# Fitting a nanobody to a biotin carboxyl carrier protein

How does a binder cover a surface where greasy side chains lie among glutamates and exposed backbone? Burying nonpolar groups is usually favorable, but polar groups stripped of water need new partners. Our target, the biotin carboxyl carrier protein of acetyl-CoA carboxylase from the Bacteroidota/Chlorobiota group, poses this problem.

Target sequence: MEEKAKKPRFKSITVDETTYKTYTTKKFDERKPWEPDNPFKMVTFIPGTILKIFVKEGQEVKKGDTLLILEAMKMENEILAEINAKVKKIHAKVGDKIPKDYLFIEFE

Starting nanobody: EVQLVESGGGLVQPGGSLTLSCAASGFTGDFNAMAWYRQAPGKKRELVAGIIRNVLRRYMDSVKGRFTISRDNAKNSVYLQMNSLRAEDTAVYYCAAIRNGYSFAEEDFDYWGQGTLVTVSS

Backbone model:
Amino acid sequence: MEEKAKKPRFKSITVDETTYKTYTTKKFDERKPWEPDNPFKMVTFIPGTILKIFVKEGQEVKKGDTLLILEAMKMENEILAEINAKVKKIHAKVGDKIPKDYLFIEFE
Amino acid sequence: EVQLVESGGGLVQPGGSLTLSCAASGFTGDFNAMAWYRQAPGKKRELVAGIIRNVLRRYMDSVKGRFTISRDNAKNSVYLQMNSLRAEDTAVYYCAAIRNGYSFAEEDFDYWGQGTLVTVSS
Repeated sequence: MEEKAKKPRFKSITVDETTYKTYTTKKFDERKPWEPDNPFKMVTFIPGTILKIFVKEGQEVKKGDTLLILEAMKMENEILAEINAKVKKIHAKVGDKIPKDYLFIEFE
Repeated sequence: EVQLVESGGGLVQPGGSLTLSCAASGFTGDFNAMAWYRQAPGKKRELVAGIIRNVLRRYMDSVKGRFTISRDNAKNSVYLQMNSLRAEDTAVYYCAAIRNGYSFAEEDFDYWGQGTLVTVSS
């Protein structure tokens, strides 16, 4: 569907008053392109269990290299390096159950 | 209009190899996730392999070690290298993509190709 009209800045006070005031312009697409916050700090975006780790501190990795296997939602997932870098610190061990947003690898 | 077009299917002997390609058109950004699904006659469509950005890859158990998913963001393309093919890999293979979000749930994929047939037969 093509949004043709400029949405009025004051919509109905539909759901909550704060929403109406703070996002009076939010009826069109304002999404930002996705980007990693800091590619040198790798955090999880899903919780899971570390099954295997293929890299060591001090090791150089290339973009696309498999760093570890994370079991999430009963399936194994390969976690890949996003950049060419050297592994600075690994904050996780095989067997660890890690939450969402956990910093598990730092690069330099 | 976003379109996904698969290619590379065909007839191959057991133990052989094929490379499937999927090119996207009508979209200038990046897809968050891309995946290959397959459907054999009389069976449910199932996830074969998926990739989120270039950070997370997932494979169904029966293809691990034989299939490799990769993508080329500059070309908005996703590939499936299939090695050591077996008769049970015979199916129509579909490319699928999600513009926004992190998911491999079938119902979350926004775009689907028309499929390419892979037949593994001696």

All structures here are modelled, and all effects on binding are computed from them rather than measured. Numbering is sequential along each chain, not by an antibody scheme, and replaced residues are always the binder's.

Of the binding loops CDR1, CDR2 and CDR3, the second makes most of the starting contacts. Its Val55 and Arg57 form backbone hydrogen bonds with Leu80 and Glu78 in a target strand.

## 1. Positions 54, 56 and 102

This mutant puts leucine in place of Asn54, phenylalanine in place of Leu56 and isoleucine in place of Tyr102. Asn54 grazes target Leu80 and Ala81, Leu56 rests against target Phe45, Asn77 and Ile79, and Tyr102, in CDR3, has no regular partner. The combination is predicted to strongly disfavor complex formation. No reliable pose emerges. Crowding at position 56 is possible, but the replacements cannot be separated.

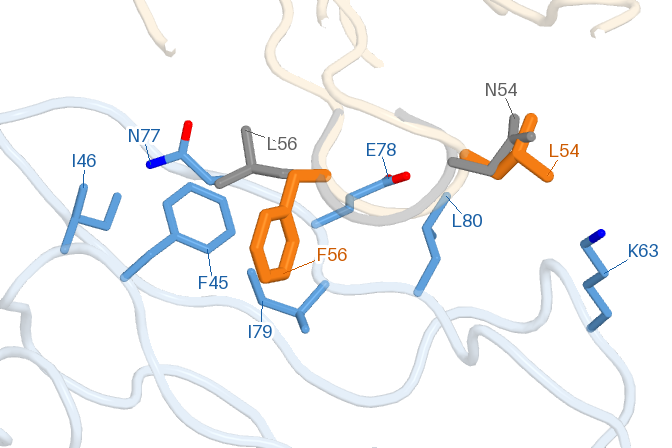
Phe56 and Leu54 are overlaid on the earlier pose near target Phe45 and Leu80, with old side chains gray, new ones orange and target residues blue. In every panel, a dashed line is a polar contact in that particular model; a bond that most other predictions lack is treated as absent in the text.

## 2. Positions 57, 59 and 102

Take asparagine in place of Arg57 and phenylalanine in place of both Tyr59 and Tyr102. Arg57 forms a salt bridge with target Glu78, which Tyr59 also touches. Predicted binding is impaired. The geometry is uncertain, but neutral asparagine cannot keep the charge pair, a plausible cost.

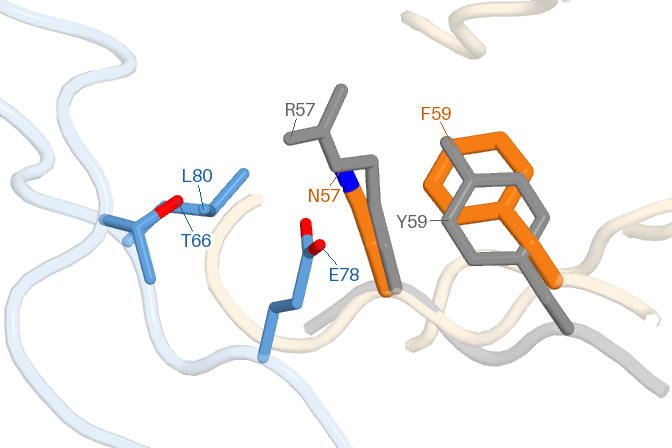
Asn57 and Phe59 appear with target Thr66, Glu78 and Leu80.

## 3. Positions 53, 56 and 102

Now put leucine in place of Arg53, tyrosine in place of Leu56 and tryptophan in place of Tyr102. Of these, only Leu56 consistently touches the target. Modelled engagement fades sharply, leaving no dependable pose. A ring at position 56 is again a suspect, though unproven.

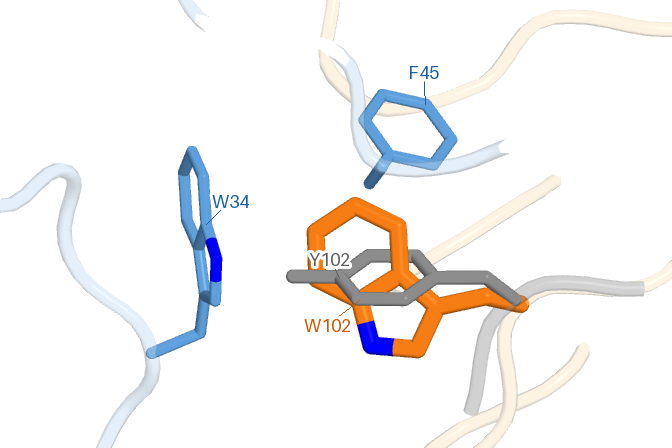
Trp102 is overlaid on the earlier pose with target Trp34 and Phe45.

## 4. Position 52

Consider leucine in place of Ile52, which leans on target Phe45. Predicted affinity is far lower than that of the starting design, and the binder finds no clear placement. Since these side chains are isomers, shape probably matters here beyond greasiness.

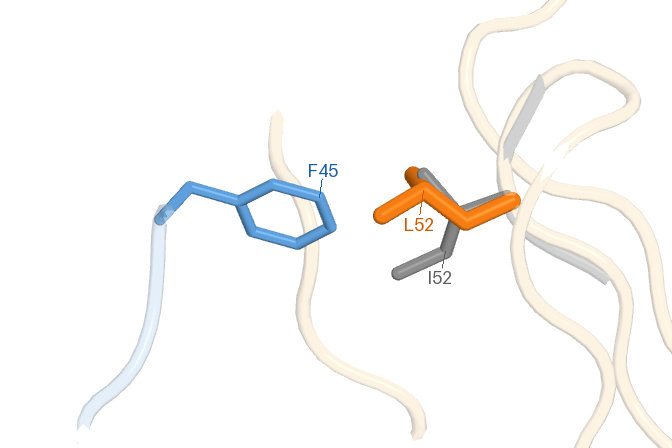
Leu52 is overlaid on the earlier pose beside target Phe45.

## 5. Positions 28, 58 and 105

This mutant has serine in place of Thr28, tyrosine in place of Arg58 and glutamate in place of Ala105. Only Arg58 has steady contacts, touching target Met75 and hydrogen-bonding to target Asn77. Together the replacements greatly boost predicted binding, and all three are carried forward.

The binder shifts, and both Tyr58 and its CDR3 residue Phe104 lie against target Met75. Aromatic rings suit methionine's polarizable sulfur, although this mutant alone cannot assign credit.

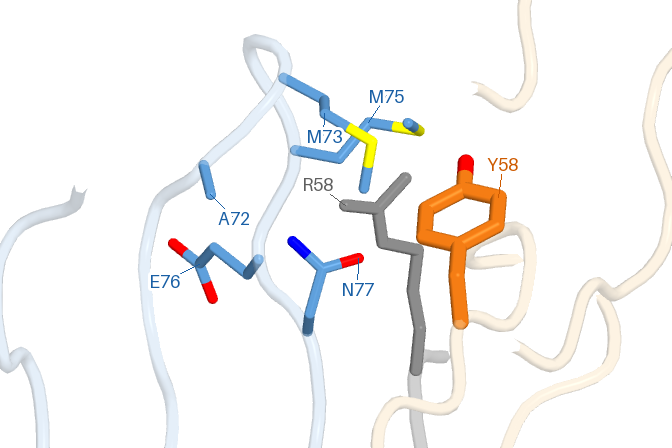
Tyrosine in place of Arg58 appears with target Met73, Met75 and Asn77.

## 6. Position 58

Put arginine back in place of Tyr58, the neighbor of target Met75. In a word, the prediction is worse. Arginine touches target Met73 and Met75 and hydrogen-bonds to target Asn77 and the backbone of Ala72 and Met73, but binder Phe104 leaves Met75. Tyrosine therefore seems to contribute to the preceding gain, perhaps because nonpolar packing outweighs hydrogen bonds that water could also supply.

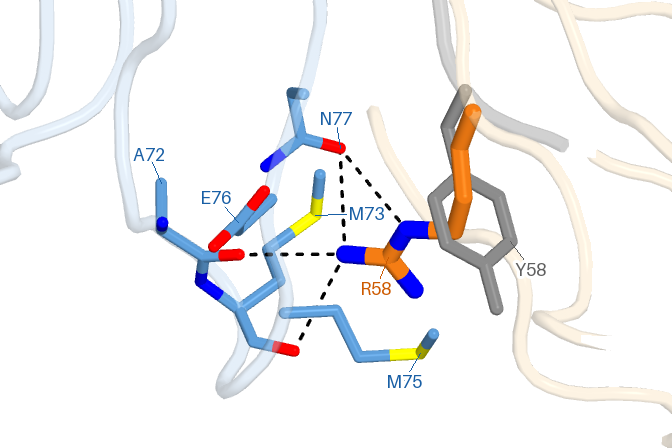
Arg58 appears with target Ala72, Met73, Met75 and Asn77.

## 7. Position 102

Try aspartate in place of Tyr102, which now lies against target Phe45 and Ile46. The replacement is predicted to favor complex formation and is kept. Asp102 still touches Phe45. Binder Arg53 gains that same partner while losing a salt bridge to target Asp37, and binder Leu56 leaves target Ile46. These exchanges do not clearly explain the gain.

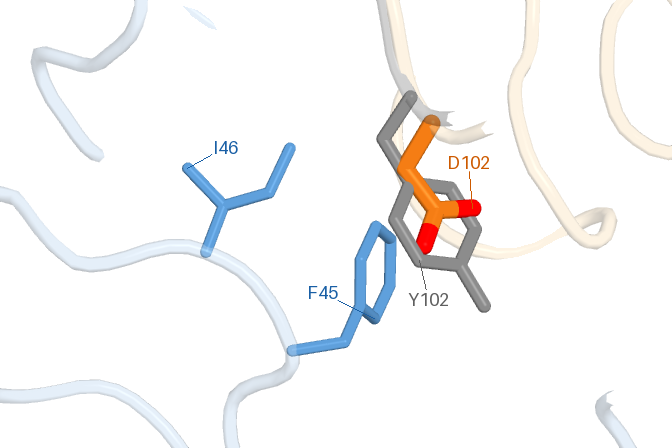
Aspartate in place of Tyr102 appears with target Phe45 and Ile46.

## 8. Position 53

Next comes glycine in place of Arg53, which rests on target Trp34 and Phe45. Predicted binding is severely impaired, with no settled pose. Removing the side chain probably sacrifices contact with both rings and may loosen CDR2.

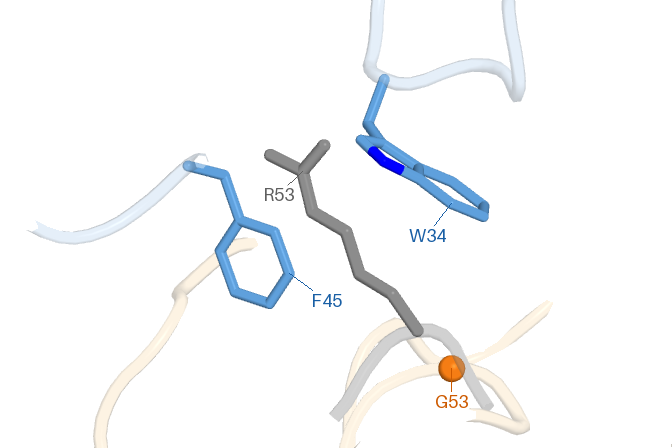
Gly53 is overlaid on the earlier pose near target Trp34 and Phe45.

## 9. Positions 54, 57 and 102

Combine threonine in place of Asn54, tyrosine in place of Arg57 and asparagine in place of Asp102. On the target, the old residues respectively graze Leu80, pair with Glu78 and touch Phe45. Modelled engagement falls steeply.

In a shifted pose, Thr54 hydrogen-bonds to target Glu82 and Asn102 reaches target Ile46. Tyr57 keeps the backbone bond but loses the salt bridge, which may outweigh the added contacts.

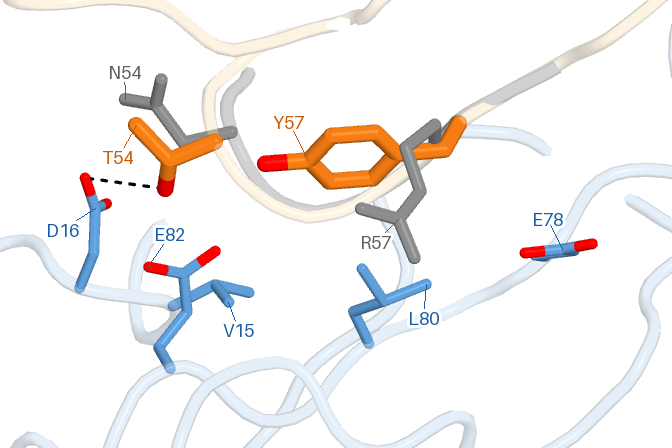
Tyr57 and Thr54 appear with target Glu78, Leu80 and Glu82, with the old binder superimposed.

## 10. Position 57

Put lysine in place of Arg57, the partner of target Glu78 and Leu80. Computed affinity is far below that of the best design so far. Lysine retains the backbone bond and the Leu80 contact, but neither rests against Glu78 nor forms the salt bridge. Positive charge alone seems insufficient without arginine's reach and flat guanidinium group.

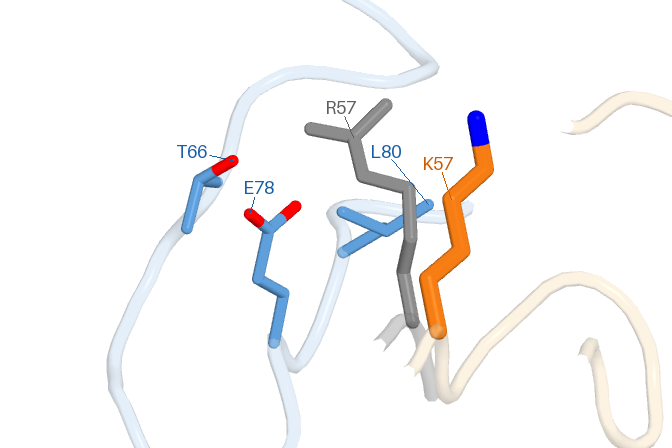
Lys57 appears with target Thr66, Glu78 and Leu80.

## 11. Positions 52, 57 and 102

Here we have methionine in place of Ile52, proline in place of Arg57 and leucine in place of Asp102. Ile52 and Asp102 touch target Phe45, while Arg57 holds target Glu78. The set greatly weakens predicted binding, and no trustworthy pose results. Proline lacks both a charge and a backbone NH, making it a likely contributor.

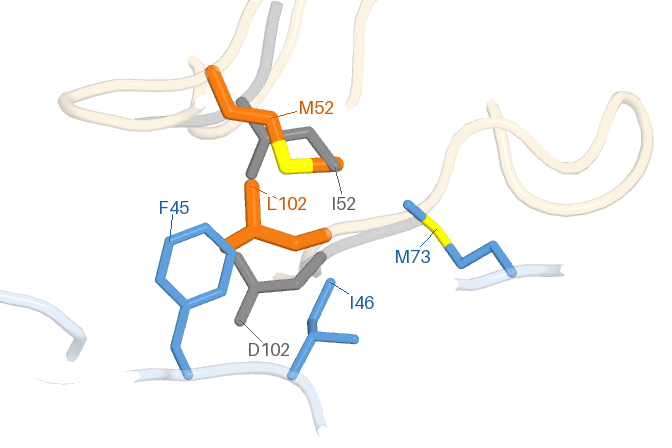
Leu102 and Met52 are overlaid on the earlier pose near target Phe45 and Ile46.

## 12. Position 58

With Asp102 now present, revisit arginine in place of Tyr58, beside target Met75. The computed verdict is much worse. The binder shifts, Arg58 hydrogen-bonds to target Asn77, and binder Lys64 pairs with target Glu76. However, binder Phe104 leaves target Met73 and Met75, suggesting that the polar gains cannot repay the lost packing.

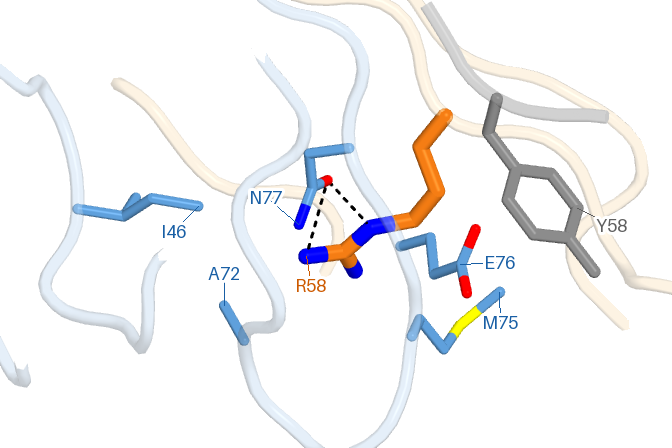
Arg58 appears with target Met75, Glu76 and Asn77.

## 13. Position 58

Now try tryptophan in place of Tyr58, again at target Met75. Complex formation is predicted to be essentially unaffected, and tyrosine stays. Tryptophan keeps the Met75 contact, so either aromatic face seems adequate.

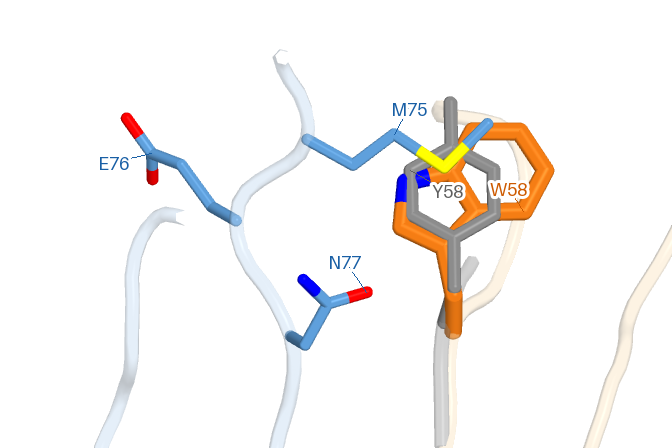
Trp58 appears with target Met75, Glu76 and Asn77.

## 14. Positions 53, 55 and 58

This mutant carries leucine in place of Arg53, phenylalanine in place of Val55 and methionine in place of Tyr58. Their target contacts include Trp34 and Phe45 for Arg53, Phe45 and Glu82 for Val55, and Met75 for Tyr58. Predicted binding is badly impaired. With no credible pose and three contact residues changed, the cause stays unresolved.

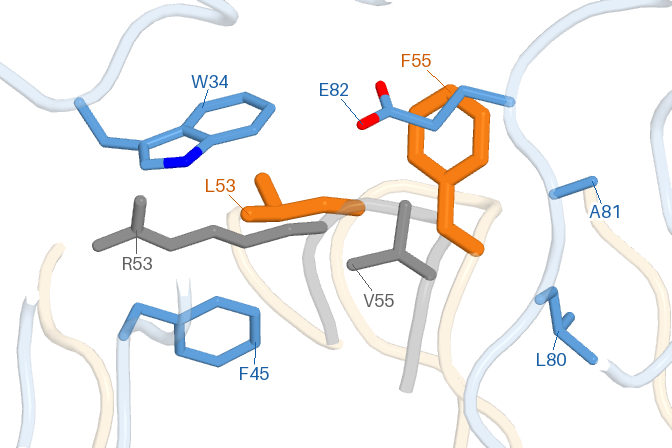
Phe55 and Leu53 are overlaid on the earlier pose near target Trp34, Phe45 and Glu82.

## 15. Positions 58, 101 and 103

Take arginine in place of Tyr58, glutamate in place of Gly101 and threonine in place of Ser103. Tyr58 meets target Met75, Gly101 has no regular partner, and Ser103 brushes target Met73. Modelled engagement fades markedly. Arg58 bonds to target Asn77, but the binder moves and its Leu56 and Phe104 leave Met73. Given mutant 12, arginine alone could explain the drop.

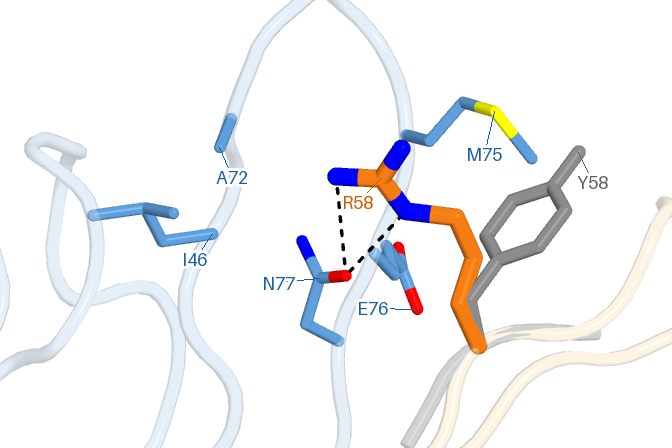
Arg58 appears with target Met75 and Asn77, with the old binder superimposed.

## 16. Positions 58, 102 and 103

Combine arginine in place of Tyr58, tyrosine in place of Asp102 and asparagine in place of Ser103, which sit by target Met75, Phe45 and Met73 respectively. Expected affinity is much lower than that of the best design so far. Tyr102 adds contact with target Ile46, but binder Phe104 loses both methionines, again casting suspicion on Arg58.

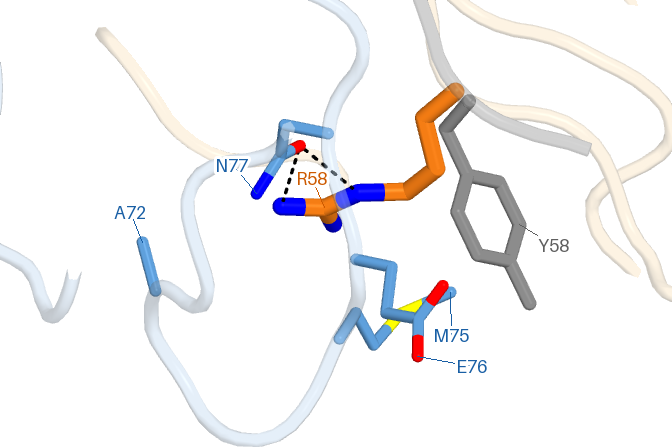
Arg58 appears with target Ala72, Met75, Glu76 and Asn77.

## 17. Position 104

Consider leucine in place of Phe104, which lies against target Met73 and Met75. This replacement boosts predicted binding and is carried forward. Leucine keeps both contacts, while a shift brings the binder's framework residue Leu47 onto Met75. The smaller side chain may let the surfaces fit more closely.

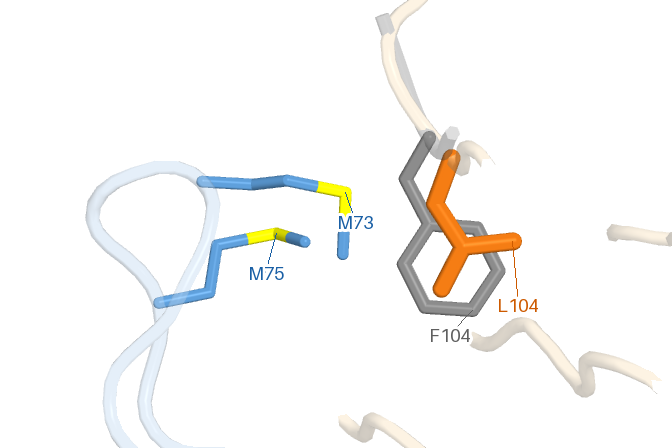
Leu104 appears with target Met73 and Met75, with the old binder superimposed.

## 18. Position 109

Put isoleucine in place of Phe109, a CDR3 residue with no lasting target contact. In brief, the prediction is far worse, and the pose becomes uncertain. Interface contacts do not explain this, though the ring may support the loop's shape.

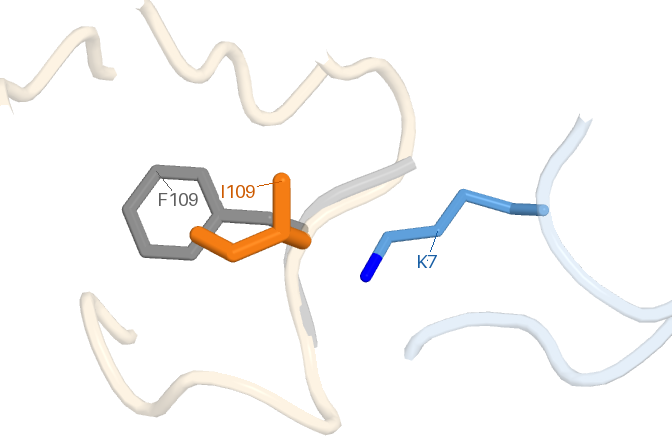
Ile109 is overlaid on the earlier pose with target Lys7.

## 19. Position 58

With Leu104 present, try arginine in place of Tyr58, still against target Met75. It is predicted to strongly disfavor complex formation. The pose shifts and polar links to target Asn77 and Glu76 return, but binder Leu47 leaves Met75, Leu104 leaves target Met73 and Asp102 leaves target Ile46. Lost packing again seems to dominate.

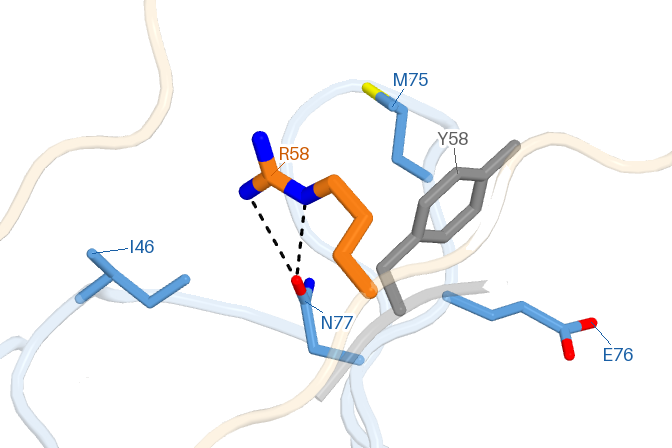
Arg58 appears with target Ile46, Met75, Glu76 and Asn77.

## What this target wants

The best design overall is mutant 17, which carries Ser28, Tyr58, Asp102, Leu104 and Glu105. It has a confidently modelled interface and is predicted to bind far better than the start.

Final nanobody: EVQLVESGGGLVQPGGSLTLSCAASGFSGDFNAMAWYRQAPGKKRELVAGIIRNVLRYYMDSVKGRFTISRDNAKNSVYLQMNSLRAEDTAVYYCAAIRNGDSLEEEDFDYWGQGTLVTVSS

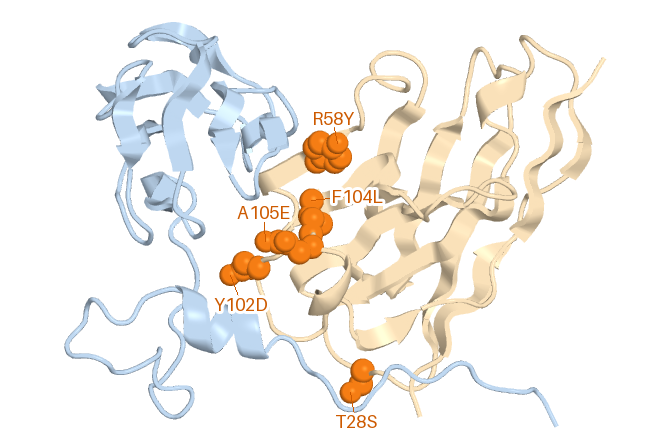
The final complex shows the target in pale blue and the binder in pale orange, with side chains that differ from the start as orange spheres.

The predictions favor a CDR2 that pairs with the target strand through the backbones of Val55 and Arg57, with that arginine also bridging to target Glu78. Around target Phe45, they favor keeping binder Ile52 and Arg53, and aspartate over tyrosine at 102. The binder's aliphatic Val55 and Leu56 complete this cluster, although the evidence against rings there comes only from combined replacements.

At target Met73 and Met75, the predictions favor nonpolar cover from the binder: tyrosine or tryptophan at 58 and leucine at 104, with Leu47 alongside. Binder Glu105 also touches Met73, but neither it nor Ser28 is tested alone.

They argue against arginine at 58 despite its hydrogen bonds, and against glycine at 53. Even the mild-looking leucine at 52, lysine at 57 and isoleucine at 109 carry large predicted costs.